Target, a recombinase: MKRSPLKSRRDKPRRKAPERVQHNRTKPKAGAPPTARERQHIAEVGAMPCLVCGRPSTVHHVTASRHGGRITRTHKRVVPLCPVHHQIQHGPRESVEALNHGGFFDEYGIDLLAVADRLWAAFEARG

Starting nanobody, numbered sequentially along its chain: QVQLVESGGGLVQAGGSLRLSCTASGRTDNINAMAWFRQAPGKERDRVSAISLGNGRTWYHDSVKGRFTISRDNAKNTVYLQMNSLKPEDTAVYYCAAKDIARSRGANKYDYWGQGTQVTVSS

The predicted pose of the binder on its target:
């Protein structure tokens, strides 16, 4: 009795054409697609080393405010963090998703909102 | 490009108090956090307290909570560590450190360090 003849297709998901179709270039609130300038900024931030350990980064969108409230997510407020320091599934005790912004400061001494704002200001100053 | 100068260390009896100061000079506009570290002879350097220059959040090592208070005077680019109820085990060289946003590369948590100030607590 045979189990399954389809195990040979388990090793990769289907590669797709772009999954998103942008049918509205502007939205009035958070969650809009990034502009061309914002995409360039995100790409440059993603090429920077992790703020904590210096390993290759992913891009983390900062969602906390300086006064403890939640801010609206924007594509301008981004920081470079490796998967361990970014995502709870890779860093269940180390990541910003596990620690929140306050705990991240407690652990590493890094104010992520301040970093995000400075990185955008520096990018914007270069034109 | 940033210099940190500590002051306020000295000899004090157990139960006494000291206030450390750290003044930052140079290109300080990208400093987003400051901290105090201490190192006793034969031990590793440990973080004692930290303050965010963005939102003012403070952090304290458990061994000093309730006894030490970190604060900032933005106008003077100065951070203070008020140390109360001092114990002999607080004896160490205390270092001021600062984290620079512009140096987001690498693994170093703090980018600038003072030369340290000695605190000695006699029993």

All structures and outcomes here are computed rather than measured, with each effect resting on how a prediction model rates the interface.

## Mutant 1

The binder receives Asp29→Ser in CDR1 and Ser52→Leu in CDR2. Asp29 hydrogen-bonds through its backbone to target Arg118, while Ser52 rests against target Phe105 and hydrogen-bonds to Asp111.

For this pair, predicted binding is much lower, and no reliable complex emerges. Leucine cannot keep serine's hydrogen bond and may crowd the site, though either replacement could be responsible.

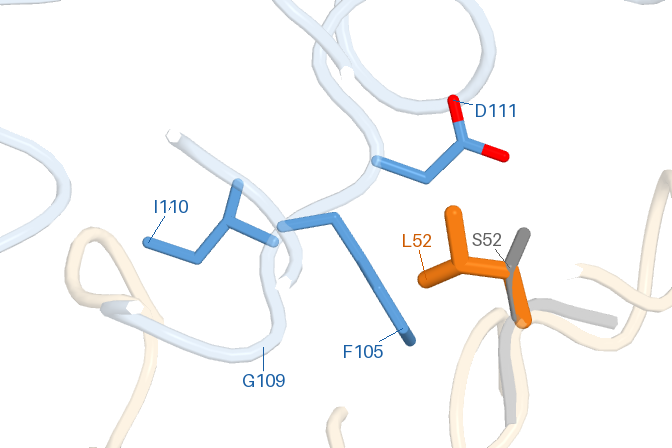
Ser52→Leu, overlaid on the earlier pose near Phe105 and Asp111, with the old side chain gray, the new one orange and target residues blue. Here and below, any dashes link polar atoms that lie close in one sampled model; the discussion ignores those that don't recur across predictions.

## Mutant 2

The replacements are Gly54→Asp and Asn55→Ser in CDR2, and Lys109→Asp in CDR3. Gly54 grazes target Asp111, Asn55 leans on target Arg66, and Lys109 has no stable contact.

Under these changes, predicted affinity goes up, making this the current lead. Asp54 meets target Ala114 and forms a salt bridge with Arg118, Ser55 hydrogen-bonds to target Asp111, and binder Asn32 now touches Arg118. Binder Asp109 makes no lasting contact. The added polar pairings plausibly help, but their shares cannot be separated.

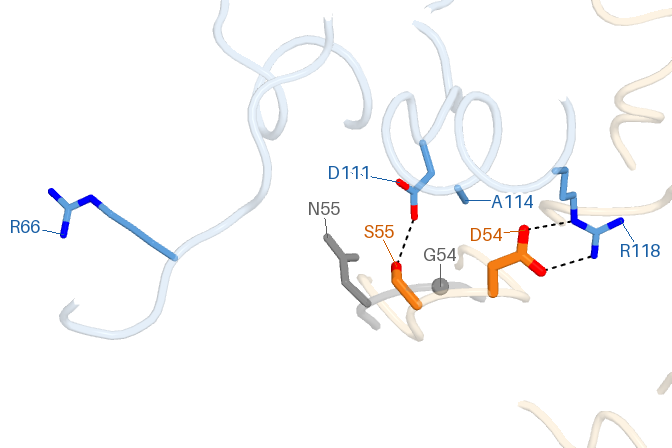
Gly54→Asp and Asn55→Ser with target Arg66, Asp111, Ala114 and Arg118.

## Mutant 3

Asp54→Phe is combined with Ser104→Gly in CDR3. Asp54 contacts target Ala114 and Arg118; Ser104 only brushes target Cys50 and Leu51.

With both in place, modelled binding falls. Phe54 lies against target Arg66, Leu113 and Ala114, but the salt bridge is gone, as is binder Asn32's contact with Arg118. Gly104 skims Leu51. A large ring may suit this partly charged patch poorly, or glycine may loosen CDR3.

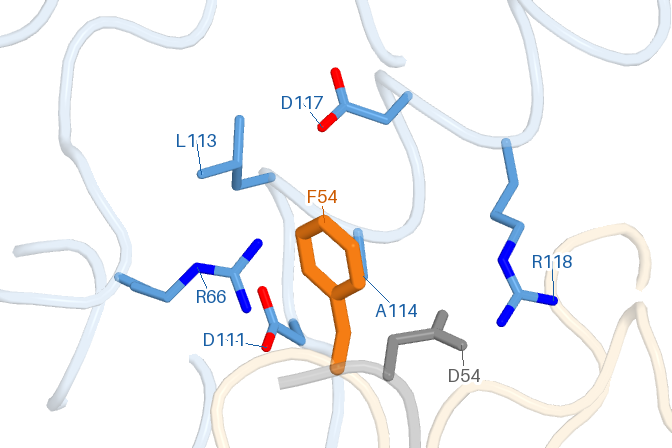
Asp54→Phe among target Arg66, Leu113, Ala114 and Arg118.

## Mutant 4

Ser104→Trp alone alters the binder serine at the edge of target Cys50 and Leu51.

The mutant is predicted to be strongly affinity-reducing, and the model cannot place it with confidence. There is probably too little room for an indole ring: a lightly contacting residue need not have free space around it.

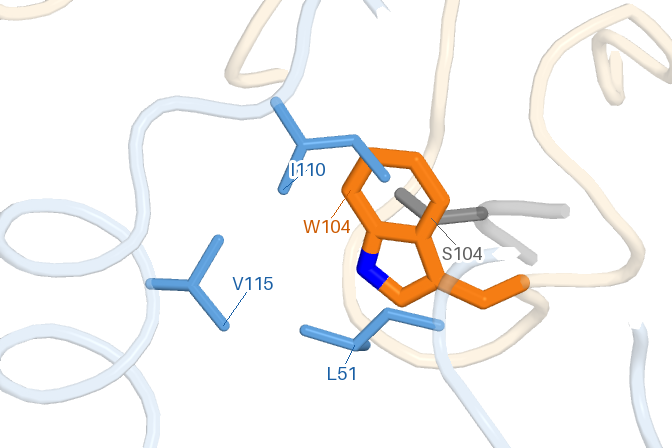
Ser104→Trp near target Leu51, Ile110 and Val115.

## Mutant 5

This mutant carries Asn32→Arg, Arg57→Lys and Ile101→His, one in each CDR. Asn32 touches target Arg118, and Ile101 lies against target Val115 and Arg118. Arg57 covers target Gly102 and Phe105 and forms a salt bridge with Asp106.

For the trio, computed binding is far lower, with no dependable pose. Each replacement is suspect: Arg32 brings like charge toward the target's Arg118, Lys57 lacks the flat guanidinium group, and His101 puts a polar ring against a valine.

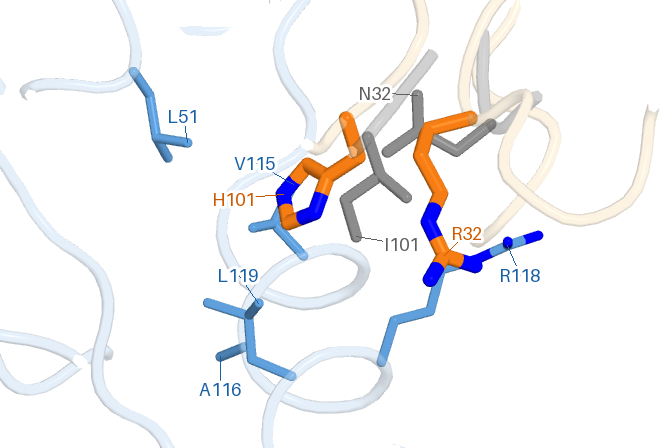
Ile101→His and Asn32→Arg, overlaid on the earlier pose near target Val115 and Arg118.

## Mutant 6

Ser55→Ile accompanies Ser104→Glu. Ser55 hydrogen-bonds to target Asp111, and Ser104 sits lightly against target Cys50 and Leu51.

Under this pair, predicted affinity drops sharply, and the binder's placement becomes uncertain. Isoleucine has no hydroxyl to offer Asp111, while glutamate brings length and charge toward nonpolar residues. Either could account for the loss.

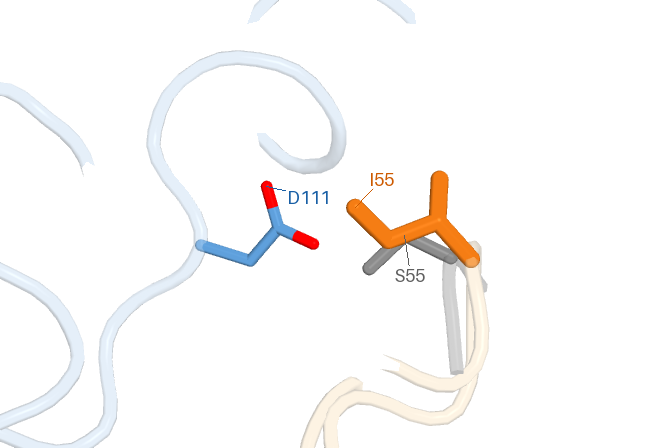
Ser55→Ile, overlaid on the earlier pose beside target Asp111.

## Mutant 7

Arg105→Trp replaces a CDR3 residue that rests on target Pro49.

With tryptophan in place, modelled binding falls steeply, and no trustworthy complex results. Aromatic rings often pair well with proline, so that contact alone does not explain the result. The site may need arginine's flexibility or its hydrogen-bond donors.

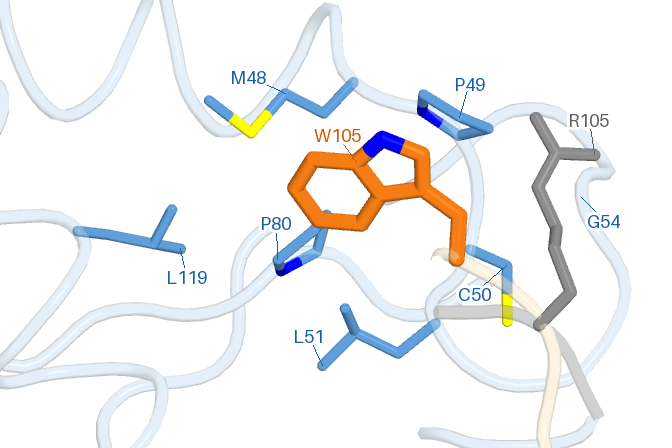
Arg105→Trp near target Pro49, Cys50 and Leu51.

## Mutant 8

The binder takes Ile31→Leu, Ile51→Leu and Ala107→Leu. Ile31 and Ile51 have only marginal contact with target Arg118 and Phe105, respectively, while Ala107 sits against target Tyr108.

This combination is classed as strongly affinity-reducing in the prediction, which yields no settled pose. Leu107 may be too large, or the altered branching at the other two positions may disturb the binder's own packing.

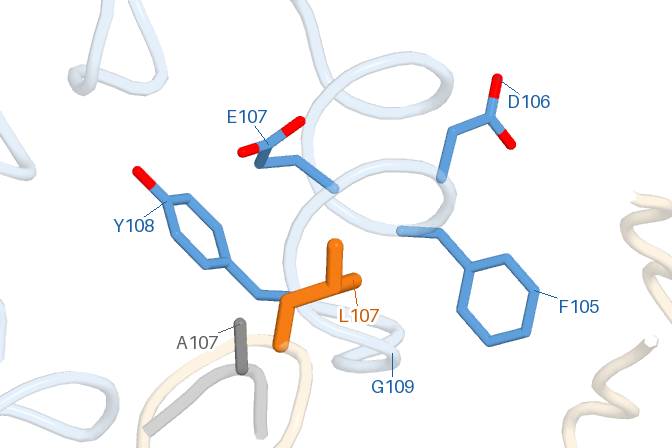
Ala107→Leu, overlaid on the earlier pose near target Glu107 and Tyr108.

## Mutant 9

Asp54→Ser and Arg57→Lys are joined by Tyr110→Arg in CDR3. Asp54 pairs with target Arg118 and touches Ala114; Arg57 pairs with target Asp106 and covers Gly102 and Phe105. Tyr110 just reaches target Gly109.

For this set, predicted binding is much lower, and the model finds no convincing arrangement. Lysine preserves charge but not arginine's shape, a possible cause that is entangled with the other two replacements.

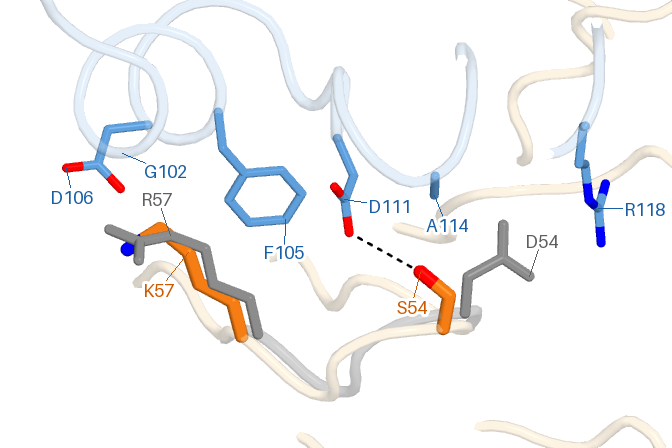
Arg57→Lys and Asp54→Ser with target Phe105, Asp106, Ala114 and Arg118.

## Mutant 10

Asp54→Ser now stands alone, replacing the binder aspartate that contacts target Ala114 and Arg118.

Under this replacement, predicted affinity holds about steady, and the current lead is kept. Ser54 only skims target Asp111 and Ala114. Binder Asn32 leaves Arg118, but binder Asn30 gains a hydrogen bond to it, perhaps compensating. The salt bridge thus looks dispensable, which points to Arg57→Lys, Tyr110→Arg or a combined effect in mutant 9.

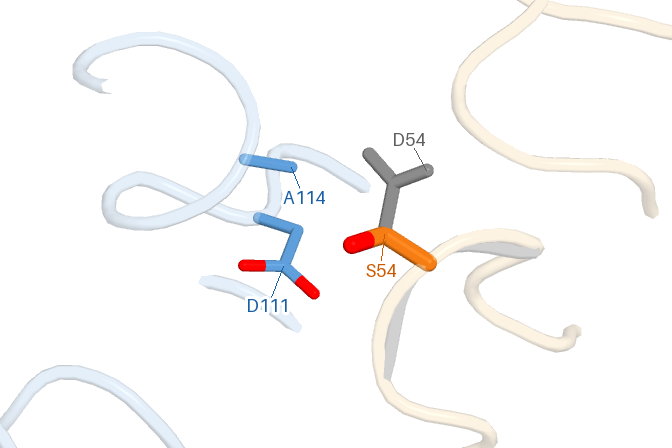
Asp54→Ser near target Asp111 and Ala114, with the old binder overlaid on the new pose.

## Mutant 11

Ala33→Ser changes a CDR1 residue that, in the current lead, makes only faint contact with target Gly109.

With serine in place, computed binding rises, and this becomes the current lead. Ser33 hydrogen-bonds to the backbone of Gly109. Binder Ile31 also gains a backbone hydrogen bond to target Arg118, and binder Arg105 settles against target Val52. A hydroxyl probably works because it adds little bulk, and glycine leaves its backbone accessible.

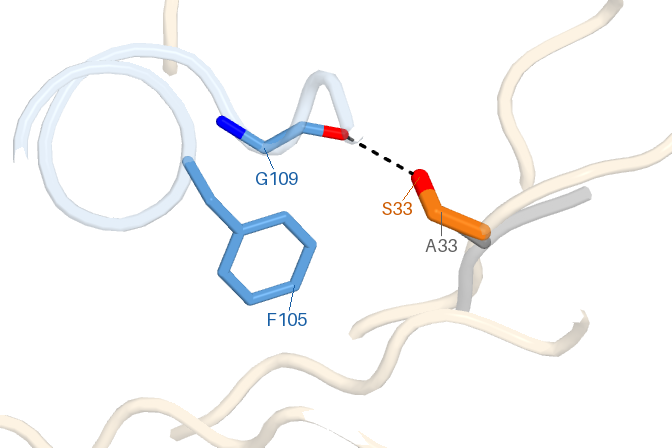
Ala33→Ser beside target Phe105 and Gly109.

## Mutant 12

Arg57→Tyr is tested alone. Arg57 hydrogen-bonds to the backbone of target Gly102, lies over Gly102 and Phe105, and forms a salt bridge with Asp106.

The predicted classification is affinity-reducing. Tyr57 keeps Phe105 and reaches target Arg66 and His67, but loses both polar links, while binder Arg105 parts from target Val52. Ring packing apparently cannot substitute for a side chain that combines a flat face, hydrogen-bond donors and positive charge.

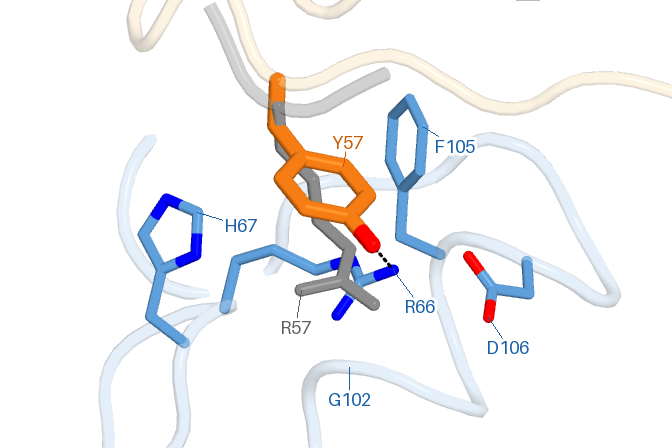
Arg57→Tyr among target Arg66, His67, Gly102, Phe105 and Asp106.

## Mutant 13

The replacements are Ser52→Phe, Asp54→Leu and Ala107→Pro. Ser52 touches target Phe105 and hydrogen-bonds to Asp111, Asp54 contacts target Ala114 and Arg118, and Ala107 grazes target Glu107 and Tyr108.

For these three, modelled binding is far lower. The binder docks differently, with Phe52 on target Pro49, Cys53 and Gly54, Leu54 on target Ile110, and Pro107 without a stable partner. The original arrangement may be unable to accommodate a ring at binder position 52, although proline could also reshape CDR3.

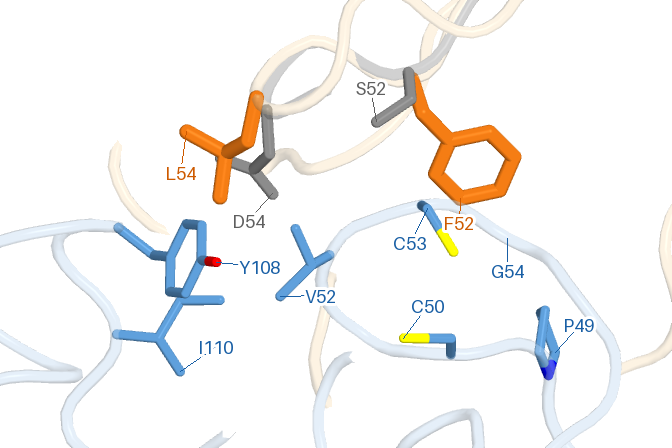
Ser52→Phe and Asp54→Leu near target Pro49, Cys53, Gly54 and Ile110, with the old binder overlaid on the new pose.

## Mutant 14

Ser52→Asp comes with Ala107→Arg and Tyr110→Ile. Ser52 contacts target Phe105 and Asp111; Ala107 brushes target Glu107 and Tyr108, and Tyr110 brushes target Gly109.

Under this combination, predicted affinity goes down heavily. Asp52 touches Asp111 without the hydrogen bond, Arg107 skims target Cys53 and Gly54, and Ile110 has no regular partner. Binder Ser33, Ala50 and Asp54 lose their contacts with target Gly109, Phe105 and Ala114, respectively. Repulsion between binder Asp52 and target Asp111 is a plausible contributor.

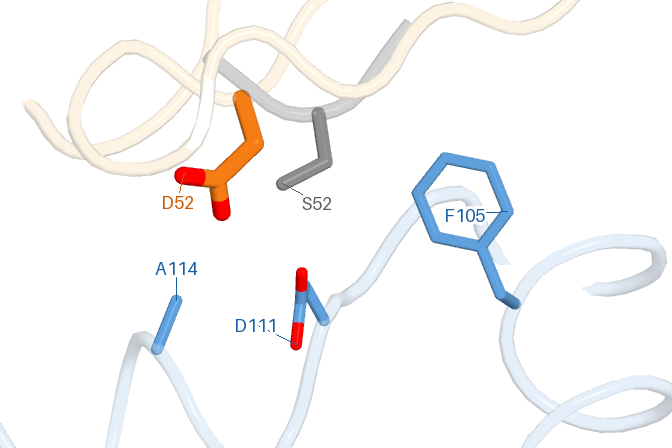
Ser52→Asp with target Phe105, Asp111 and Ala114.

## Mutant 15

The binder receives Asp54→Leu, Ile101→Leu and Gly106→Ser. Asp54 contacts target Ala114 and Arg118, and Ile101 lies against target Val115, Arg118 and Leu119. Gly106 shares a backbone-to-backbone hydrogen bond with target Val52.

With these in place, computed binding falls a long way. Leu54 keeps only Ala114, Leu101 loses Leu119, and Ser106 merely brushes target Val52 and Cys53. Binder Ile31 and Asn32 also release Arg118. Glycine may permit a backbone shape that serine disfavors, but the losses are too widespread to assign to one replacement.

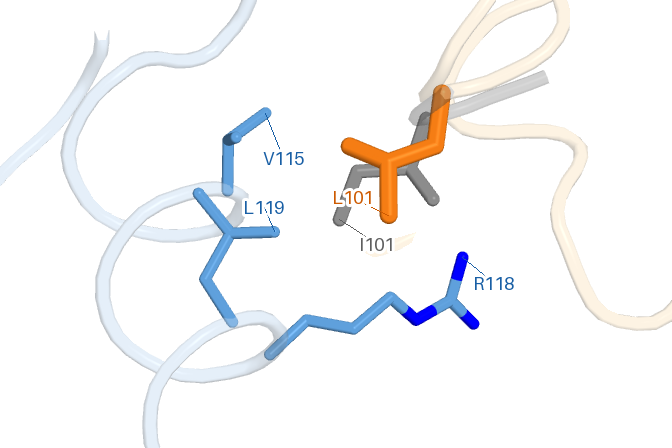
Ile101→Leu against target Val115, Arg118 and Leu119.

## Mutant 16

Asp29→Ser is paired with Ser55→Leu. Asp29 hydrogen-bonds through its backbone to target Arg118, and Ser55 hydrogen-bonds to target Asp111.

The prediction classes this mutant as affinity-reducing. Ser29 retains the backbone bond, whereas Leu55 lies against target Arg66 and Asp111 without hydrogen bonding. Binder Ser33 gains contact with target Phe105, but binder Asn32, Trp59 and Arg105 lose contacts with target Arg118, Phe105 and Val52, respectively. The missing hydroxyl at position 55 seems the likelier cause, consistent with mutant 6.

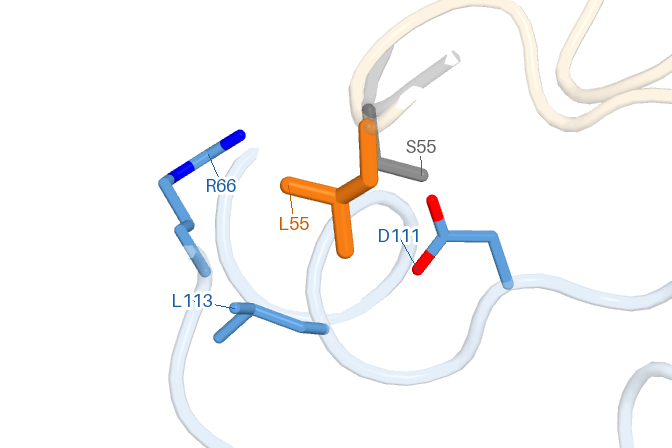
Ser55→Leu near target Arg66, Asp111 and Leu113.

## Mutant 17

This mutant combines Ile51→Leu, Arg57→Lys and Ser104→Ala. Ile51 grazes target Phe105, Arg57 engages target Gly102, Phe105 and Asp106, and Ser104 skirts target Cys50, Leu51 and Val52.

For this group, predicted binding is much lower. Binder Leu51 still grazes Phe105, and Ala104 just reaches target Pro49. Lys57 stays on Gly102 and Phe105 but makes neither the hydrogen bond nor the salt bridge. That suggests positive charge alone is insufficient, although lysine is never tested by itself.

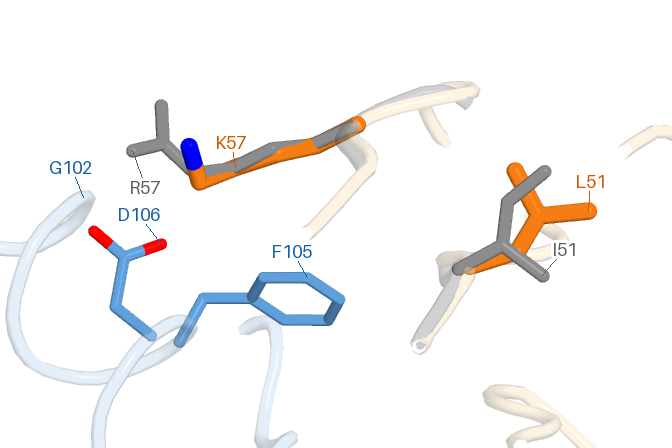
Arg57→Lys and Ile51→Leu with target Gly102, Phe105 and Asp106.

## Mutant 18

Asp54→Glu accompanies Lys99→Ile in CDR3. Asp54 touches target Ala114 and pairs with Arg118. Lys99 hydrogen-bonds to the backbone of target Tyr108 and rests on Gly109 and Ile110.

Under this pair, predicted affinity goes up, giving a new current lead. Glu54 keeps only Ala114, and Ile99 only Gly109. Binder Asn30 now hydrogen-bonds to Arg118, and binder Asn32 moves from Arg118 to target Asp111, hydrogen-bonding to its backbone. Binder Ile31 loses its bond to Arg118, and binder Trp59 leaves target Phe105. The replaced residues' own contacts do not explain the gain, which may come from the rearranged CDR1.

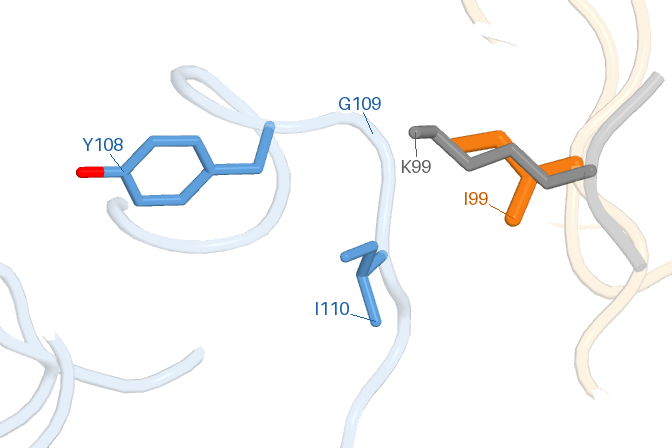
Lys99→Ile beside target Tyr108, Gly109 and Ile110.

## The resulting design

Mutant 18 is the best design overall, with a confidently modelled interface and predicted binding far above the start. It carries Ala33→Ser, Gly54→Glu, Asn55→Ser, Lys99→Ile and Lys109→Asp.

Final sequence: QVQLVESGGGLVQAGGSLRLSCTASGRTDNINSMAWFRQAPGKERDRVSAISLESGRTWYHDSVKGRFTISRDNAKNTVYLQMNSLKPEDTAVYYCAAIDIARSRGANDYDYWGQGTQVTVSS

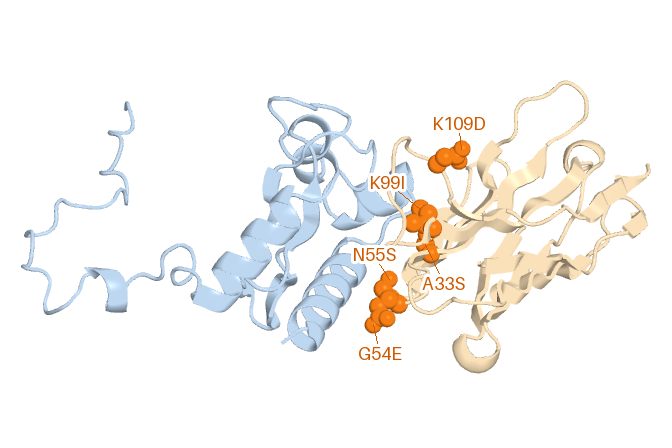
The final complex, with the target pale blue, the binder pale orange and side chains that differ from the start as orange spheres.

## What this target wants

The predictions favor a binder that grips the target from Gly102 to Arg118, with CDR3 also reaching the loop at target Leu51 and Val52. Arginine is preferred at binder position 57, where it engages target Gly102, Phe105 and Asp106; binder Arg47, Ala50 and Trp59 support that patch, though none is varied. Small hydroxyl side chains are favored at binder positions 52 and 55, facing target Asp111, and at 33, facing the Gly109 backbone.

Binder Asp29 and Asn30 hold target Arg118, and Ile101 supplies nonpolar packing against target Val115. Binder Arg105 and Asn108 bond to the backbone of the target loop. Position 54 accepts aspartate, serine or glutamate and needs no salt bridge, while isoleucine at 99 is favored alongside Glu54.

The predictions argue most directly against tryptophan at binder positions 104 and 105 and tyrosine at 57. Combined replacements give weaker grounds to avoid lysine at 57, bulky nonpolar residues at 52, 54 and 55, an acid at 52, and changes to Ile101, Gly106 or Ala107. Overall, they favor well-placed hydrogen bonds over added bulk.